Interviewer: What is the target, and where does the antibody sit on it?

Designer: It is a DUF3617 family protein from Duganella. The site spans several strands and their neighboring loops. Every structure here is a model, and every outcome is computed from those models rather than measured.

Interviewer: The target sequence is: MFIKRLMFASLIVSPMLVSAATVQCPAFIPASAIQLSDTQAGWVPYVASPLYLHAAAPMSGPPEMKGDLADFKESRSKKEWSYTYALEGTFPQGKWLQCTYGERNQVTLSRRLPDDTQECKFTYRKGAKAGQHDITTLCR

The starting antibody Fv is: VH: EVTLKESGPALVKPTQTLTLTCTFSGFPLIRFDEGVGWIRQPPGKALEWLANIYASKRKYYNPSLKNRLTISKDTSKNQVVLTMTNMDPVDTATYYCARTVFFFFDVWGQGTMVTVSS VL: DIQMTQSPSSLSASVGDRVTITCLASEDIEIFLAWYQQKPGKAPKLLIYALDDLESGVPSRFSGSGSGTDYTLTISSLQPEDFATYYCQQAFSIPYTFGGGTKVEIK

Predicted complex (target, then binder):
């Protein structure tokens, strides 16, 4: 019985945070990443499914500030629709990307954008599940 | 559970201003893609969209009625208010409020019948 | 304004029949189409949004299809509770407009 030599595979280390200034929303939040704290006594929590990406928008400040921006341009073309936000100037609590998950926008993930961000465009396509969207974020 | 309920007068005289209130529950009206819309249906006729207001305070009006319509919200009371000026007998309809997600109406109130006559 | 033309305006069918309702848009509305069911004296109920996405809780016998200007709602096997009027709605541009409705009567 002959054991074949294992081929030496080149390990490609993922690039460090040296990407071109484009940030994308994660496509979903895995069920294993969702934990219910402070549950009622005598009840056992269980999260059966992931939450899928539904919406994305830039925000004025971190998520607790609820700094939704009202001024954007809409566009609809082919099987896509998009929202373009002008982000010129200084935001006192920073410019943030908010990604929203679930059919009823139950959970958000947020990340600070570079302070010199001038514009973000969010392009939506229908995802694999009803209400799920593939969202391409282009900020410059 | 998401619910919406319309309230307002059942009878309005011509030229008067109609004010309708939508009281909603089960959603906080916080996200930019969530809103409340108003749609009316004259007896035996098709639906007609009137206005949308979103959590971001963006407002959209049917252009044919834009000079007669005002939509506003009071999130502390979970209410959206539609005002329509210069009512006419042709405005007799059932008026619905509905939750909007992006641009589709996924949950509707029961509707309120408004009759415009002298 | 985008006009939505529904056909037929009414139809009668038996339980178990395949029913097809058509909407024609006056211009290309892509995927920006919804279908609603309305029973007498009741508010409309969303069935299908974004062309072919089934609303939660809606039976799988309902389906949407189409492209460009031609759109179809299909009920694969008609049930007694499907007696209603059905409306299409375009969401491509304001004003959002509805079709004239199709009344489905069950024999």
């Amino acid at each position: 019985m002959f054991i074949k030599r294992l081929m030496f595979a080149s390990l490609i280390v993922s690039p460090m945070l040296v990407s071109a200034a484009t940030v994308q929303c994660p496509a979903f939040i895995p069920a294993s990443a969702i934990q219910l704290s402070d549950t009622q006594a005598g009840w056992v929590p269980y999260v059966a499914s992931p939450l899928y990406l539904h919406a994305a928008a830039p925000m004025s400040g971190p998520p607790e500030m609820k700094g939704d921006l009202a001024d954007f341009k809409e566009s609809r073309s082919k099987k896509e629709w998009s929202y373009t936000y002008a982000l010129e100037g200084t935001f006192p609590q920073g410019k943030w990307l908010q990604c929203t998950y679930g059919e009823r926008n139950q959970v958000t993930l947020s990340r600070r954008l570079p302070d010199d961000t001038q514009e973000c465009k969010f392009t939506y396509r229908k995802g694999a599940k009803a209400g799920q969207h593939d969202i391409t974020t282009l900020c410059r | 559970e998401v619910t919406l309920k319309e309230s307002g007068p059942a009878l309005v005289k011509p030229t008067q201003t109609l004010t309708l209130t939508c009281t909603f529950s089960g959603f906080p009206l916080i996200r930019f893609d969530e809103g409340v819309g108003w749609i009316r249906q004259p007896p035996g006729k098709a639906l007609e969209w009137l206005a949308n207001i979103y959590a971001s305070k963006r407002k959209y009006y049917n252009p044919s009625l834009k000079n007669r319509l005002t939509i506003s919200k009071d999130t502390s009371k979970n209410q959206v208010v539609l005002t329509m000026t210069n009512m006419d007998p042709v405005d007799t309809a059932t008026y619905y409020c509905a939750r909007t997600v992006f641009f589709f109406f996924d949950v509707w109130g029961q509707g309120t019948m408004v009759t415009v006559s002298s | 304004d985008i006009q939505m033309t529904q056909s037929p305006s009414s139809l009668s069918a038996s339980v178990g029949d395949r029913v097809t309702i058509t909407c024609l848009a006056s211009e290309d509305i892509e995927i920006f189409l919804a279908w609603y069911q309305q029973k007498p004296g009741k508010a409309p109920k969303l069935l299908i949004y974004a062309l072919d996405d089934l609303e939660s809780g809606v039976p799988s016998r309902f389906s949407g299809s189409g492209s460009g200007t031609d759109y179809t709602l299909t009920i694969s096997s008609l049930q007694p509770e499907d007696f209603a009027t059905y409306y299409c709605q375009q969401a491509f541009s304001i004003p959002y407009t509805f079709g004239g409705g199709t009344k489905v009567e069950i024999k």

How do we tell the residues apart?

Designer: Antibody residues carry VH or VL, and all others belong to the target. Numbering is sequential along each chain. Each design is made from the running best and compared with it.

Interviewer: What happens with VL E30D?

Designer: This CDR-L1 glutamate rests against Lys78. Computed binding goes up, and the design becomes the running best. Aspartate keeps that contact, adds Lys79 and hydrogen-bonds to its backbone, while VL Tyr96 now meets Arg76. The shorter acid probably fits this lysine-bearing loop more closely.

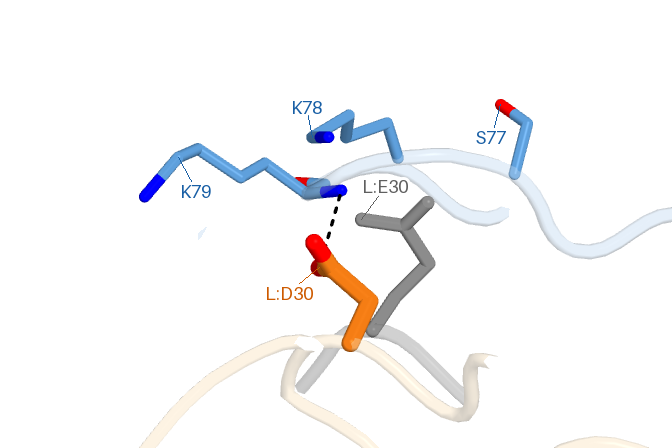
VL E30D is shown near Ser77, Lys78 and Lys79, with the old side chain gray, the new one orange and target residues blue. Here and below, any dashes link polar atoms that lie close in one sampled model; the text follows the consensus of the predictions, so the two can differ.

Interviewer: What about VH F103S?

Designer: The CDR-H3 phenylalanine lies against Arg76 and Trp81. The design scores far below the running best. Serine makes no lasting contact, and other binder contacts with His133, Lys78 and Lys79 disappear. A small hydroxyl side chain presumably cannot replace a ring against flat arginine and tryptophan groups.

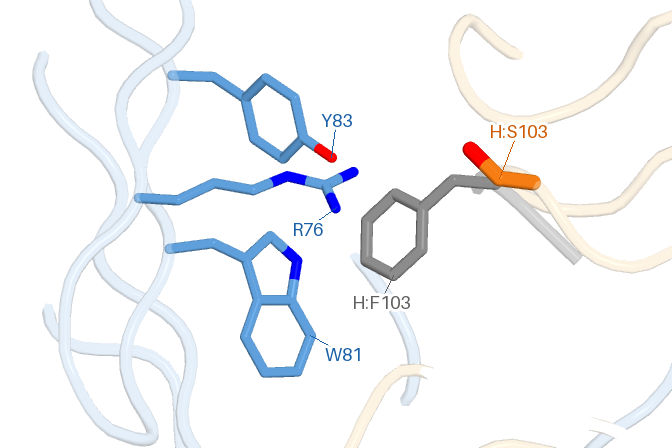
VH F103S is shown with Arg76, Trp81 and Tyr83.

Interviewer: And VH Y60R, VH F102M and VL I31Y together?

Designer: VH Tyr60 in CDR-H2 hydrogen-bonds to Glu74, VH Phe102 in CDR-H3 sits among His54, Tyr83, Tyr124 and His133, and VL Ile31 in CDR-L1 touches Lys79 and Lys126. The combination comes out far behind in the prediction. The model finds no reliable placement, so contacts cannot explain it. Removing a ring from aromatic surroundings may hurt, but no replacement can be singled out.

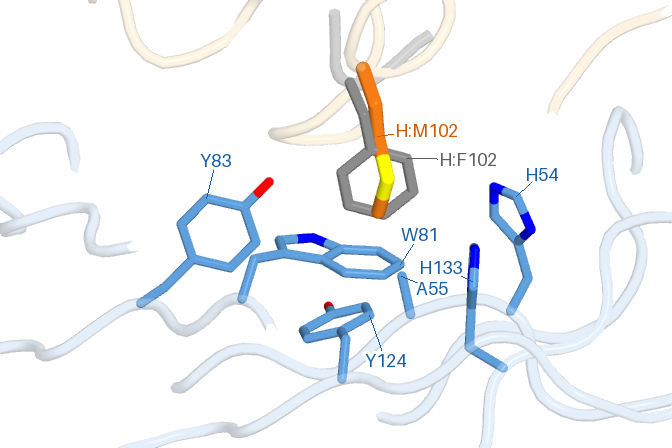
VH F102M is shown with His54, Tyr83, Tyr124 and His133.

Interviewer: How does VH F103H fare?

Designer: It replaces the phenylalanine on Arg76 and Trp81, and is computed to be unfavorable. Histidine only grazes Glu74 and Arg76. Contacts appear elsewhere, including a salt bridge from VH Asp106 to Arg104, but CDR-L1 loses packing against Lys78 and Lys79. The setback is milder than with serine, suggesting that a smaller, polar ring is a partial substitute.

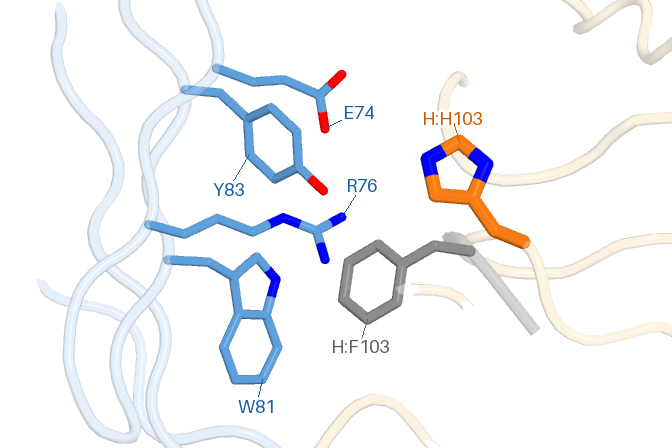
VH F103H is shown with Glu74, Arg76 and Trp81.

Interviewer: What does VL F92H do?

Designer: This CDR-L3 phenylalanine leans on Arg76. Computed binding is about unchanged, and the running best stays. Histidine hydrogen-bonds to the Arg76 backbone, which may offset the packing it gives up.

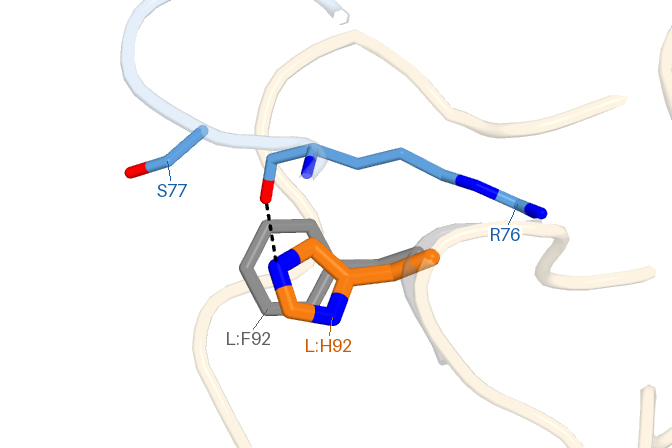
VL F92H is shown with Arg76 and Ser77.

Interviewer: And VH F103T?

Designer: Threonine takes the place of the ring against Arg76 and Trp81. The design is much less likely to bind, by the model. No dependable pose emerges, but a short, branched side chain plausibly cannot span the space the ring fills.

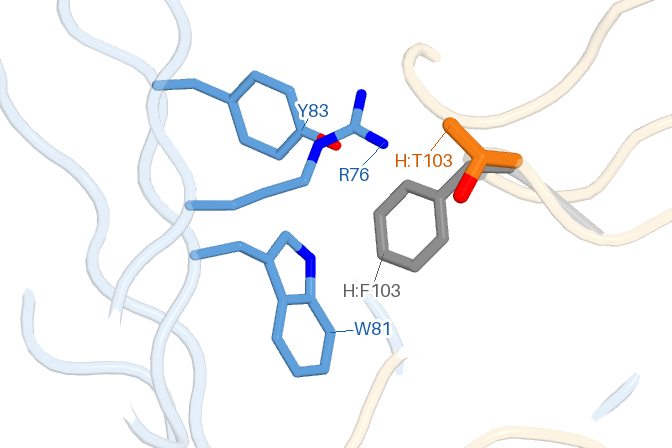
VH F103T is laid onto the earlier design's pose, beside Arg76, Trp81 and Tyr83.

Interviewer: What about VH S56W, VH V101Y and VL D53G?

Designer: VH Ser56 in CDR-H2 touches Ala70, and VH Val101 in CDR-H3 brushes His54. VL Asp53 in CDR-L2 forms a salt bridge with Lys126 and contacts Ala130. This design scores far below the running best. The tryptophan covers Asp68 and Ala70, and the tyrosine meets His54 and hydrogen-bonds to His133. Glycine, however, scarcely reaches Lys126, and other VL contacts with Lys126 and Arg76 vanish. The VL losses may outweigh the VH gains, though the replacements are not separated.

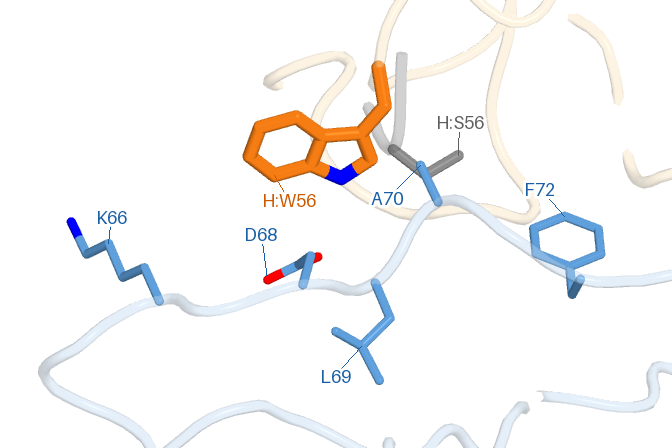
VH S56W is shown with Asp68, Ala70 and Phe72.

Interviewer: How do VH F103M, VL D28S and VL D30N do together?

Designer: VH Phe103 contacts Arg76 and Trp81. In CDR-L1, VL Asp28 skims Lys78, and VL Asp30 engages Lys78 and Lys79. Computed binding drops sharply. The pose is too uncertain to read contacts from. Losing the ring could matter, as could removing two negative charges beside lysines.

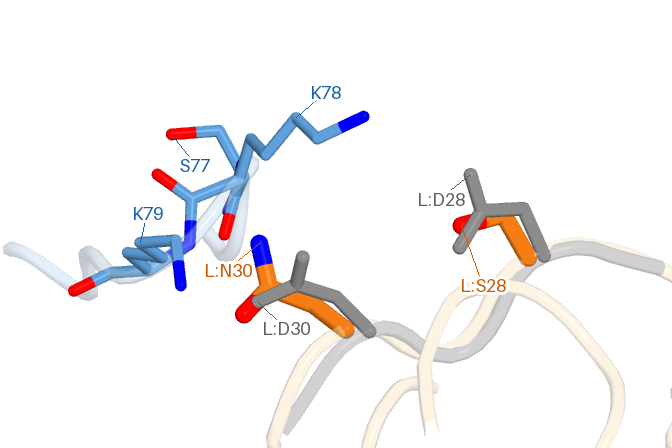
VL D30N and VL D28S are laid onto the earlier design's pose, beside Ser77, Lys78 and Lys79.

Interviewer: And VH F32I, VH F102D and VL D30H?

Designer: VH Phe32 in CDR-H1 covers Ala55, Ala57 and Tyr83, VH Phe102 occupies the histidine and tyrosine cluster, and VL Asp30 meets Lys78 and Lys79. The set is computed to be strongly unfavorable. The model settles on no clear arrangement. Burying an acid among aromatic rings is probably costly, but any of these replacements could contribute.

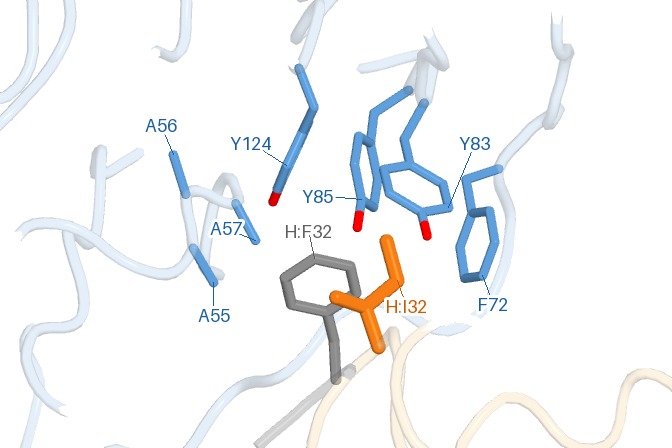
VH F32I is shown with Ala55, Ala57, Phe72 and Tyr83.

Interviewer: What happens with VL F32H?

Designer: This CDR-L1 phenylalanine shares Arg76 and Trp81 with VH Phe103. The design comes out far behind in the prediction. Histidine hydrogen-bonds to the Ser77 backbone instead, and VL Phe92 loses Arg76, although VH Ser56 gains Phe72. The polar bond seems a poor trade for broad hydrophobic contact.

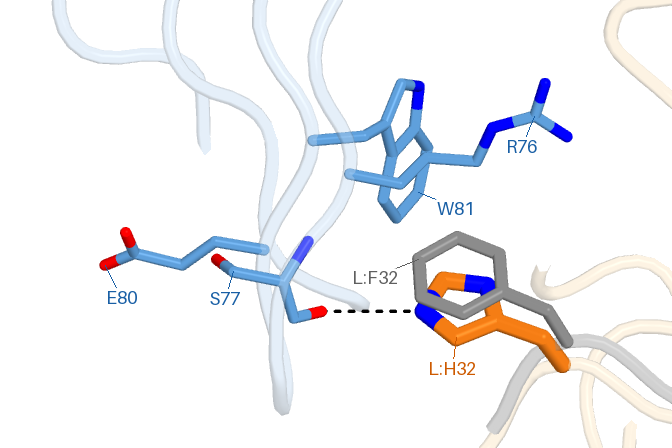
VL F32H is shown with Arg76, Ser77 and Trp81.

Interviewer: How about VL F92L?

Designer: It changes the CDR-L3 ring that leans on Arg76. The design scores about level with the running best and is not kept. Leucine also rests on Arg76, so this contact apparently does not need an aromatic side chain.

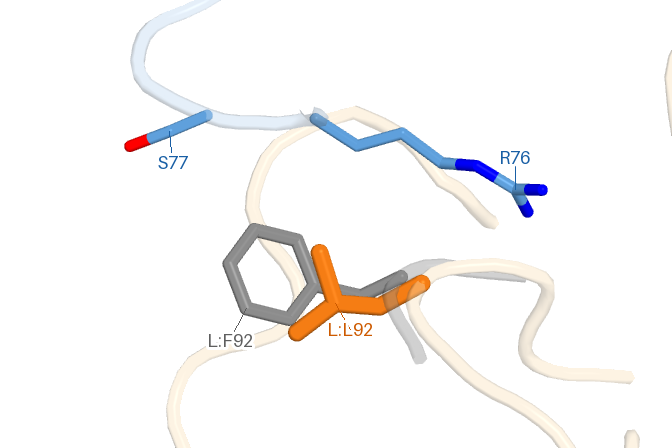
VL F92L is shown with Arg76 and Ser77.

Interviewer: What does VH R31Y do?

Designer: In the running best, this CDR-H1 arginine touches Asn105. The replacement is computed to be favorable and is carried forward alongside VL E30D. Tyrosine keeps Asn105 and adds Thr100 and Thr108. Its rigid ring likely covers these small, uncharged residues better than a flexible, charged chain does.

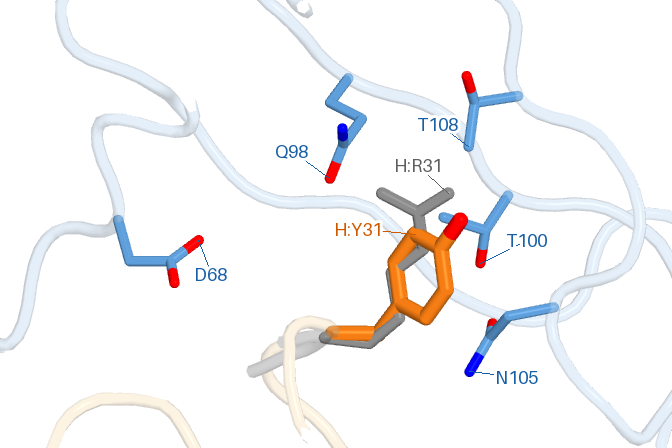
VH R31Y is shown with Gln98, Thr100, Asn105 and Thr108.

Interviewer: And VL D52W?

Designer: This CDR-L2 aspartate forms a salt bridge with Lys126. Computed binding goes down steeply. Tryptophan lies against the lysine but cannot pair with its charge. Packing is also lost between VL Asp53 and Ala130, and between VH Tyr60 and Glu74. The missing charge is a likely cause, perhaps compounded by the added bulk.

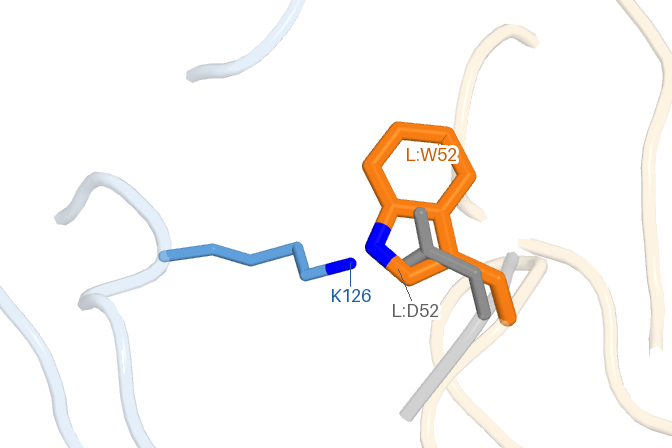
VL D52W is shown with Lys126.

Interviewer: What about VH D33F, VH E34V and VL F92L?

Designer: In CDR-H1, VH Asp33 hydrogen-bonds to His54 and Asn105, while VH Glu34 just reaches Arg104 and Asn105. VL Phe92 rests on Arg76. The design comes out ahead in the prediction, so all three replacements enter the running best.

The new phenylalanine spreads over His54, Ala55, Thr100 and Asn105, valine grazes Asn105, and leucine keeps Arg76. VH Tyr31 gains a hydrogen bond to the Asn105 backbone, VH Arg58 gains a salt bridge with Glu74, and VH Arg99 no longer sits near the like-charged Arg104. Since VL F92L alone makes little difference, the VH pair probably accounts for the gain, perhaps through the ring's wider coverage, but neither is tested separately.

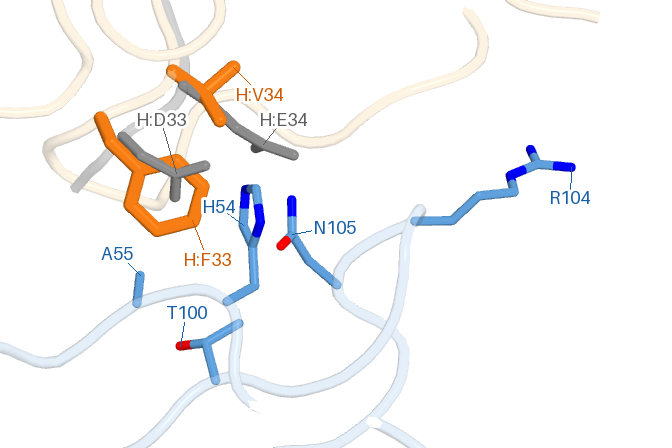
VH D33F and VH E34V are shown with His54, Ala55, Thr100, Arg104 and Asn105.

Interviewer: How does VH T100V fare?

Designer: This CDR-H3 threonine has no stable contact with the target. The prediction is essentially a tie, and the running best stays. Valine makes no stable contact either, which may be why exchanging a hydroxyl for a methyl matters little.

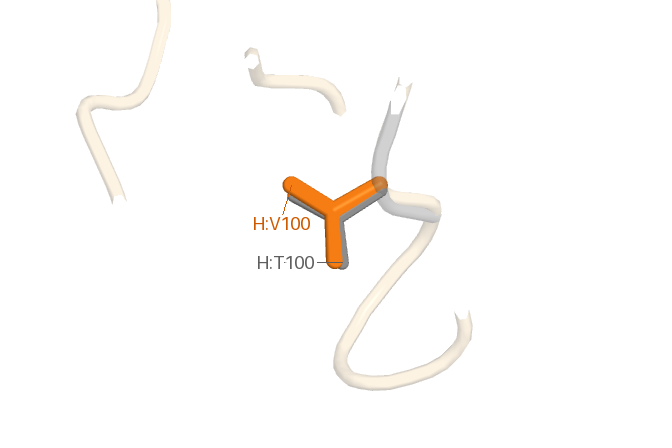
VH T100V is shown with no target residue close enough to draw.

Interviewer: And VH D106T?

Designer: In the running best, this CDR-H3 aspartate has no lasting partner on the target. The design is about as likely to bind, by the model, and is not kept. Threonine finds no partner either, so the charge here appears dispensable.

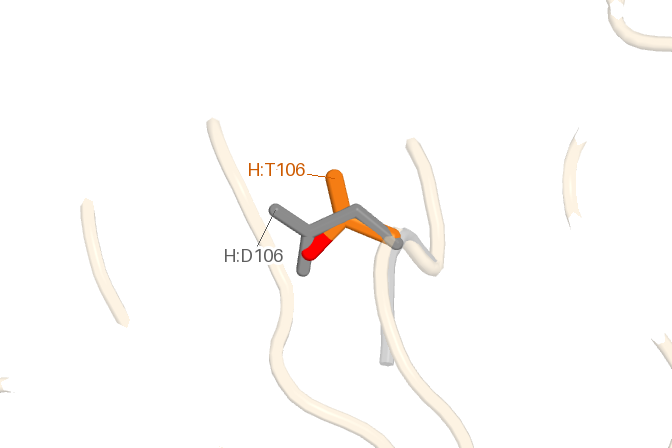
VH D106T is shown with no target residue within drawing range.

Interviewer: Which design is best overall?

Designer: The one carrying VH R31Y, VH D33F, VH E34V, VL E30D and VL F92L. It scores far above the start, and its interface is predicted with confidence.

Its sequence is: VH: EVTLKESGPALVKPTQTLTLTCTFSGFPLIYFFVGVGWIRQPPGKALEWLANIYASKRKYYNPSLKNRLTISKDTSKNQVVLTMTNMDPVDTATYYCARTVFFFFDVWGQGTMVTVSS VL: DIQMTQSPSSLSASVGDRVTITCLASEDIDIFLAWYQQKPGKAPKLLIYALDDLESGVPSRFSGSGSGTDYTLTISSLQPEDFATYYCQQALSIPYTFGGGTKVEIK

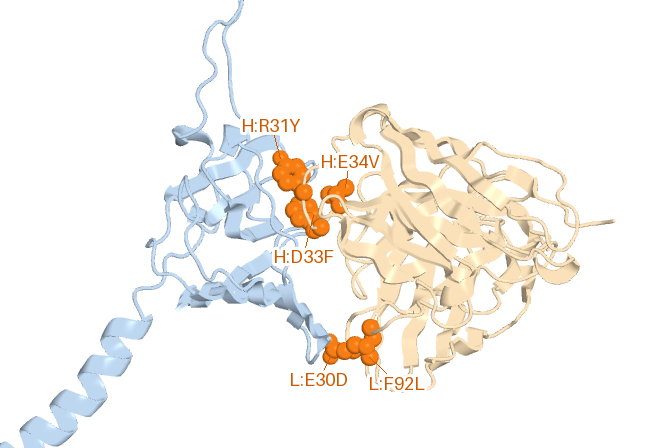
The whole final complex is shown with the target pale blue, the binder pale orange and the side chains that differ from the start as orange spheres.

Interviewer: So what does this target want from a binder?

Designer: The predictions favor aromatic rings over the strands. That means phenylalanine at VH 103 and VL 32 against Arg76 and Trp81, and tyrosine at VH 31 over Thr100, Asn105 and Thr108. The best design also has phenylalanines at VH 32, 33 and 102, around His54, Ala55 and Tyr83, though their support comes from combined replacements.

Beside the lysines, the predictions favor acids: aspartate over glutamate at VL 30 for Lys78 and Lys79, and aspartates at VL 52 and, less certainly, VL 53 for Lys126. VH Arg58 and VH Tyr60 supply the modelled polar partners for Glu74. There is latitude at VL 92, which accepts leucine or histidine, and in the replacements tried at VH 100 and VH 106.

The predictions argue against small or polar substitutes for the rings on Arg76 and Trp81, and against trading a Lys126 salt bridge for bulk. New contacts elsewhere do not rescue computed binding in the designs that give up those anchors.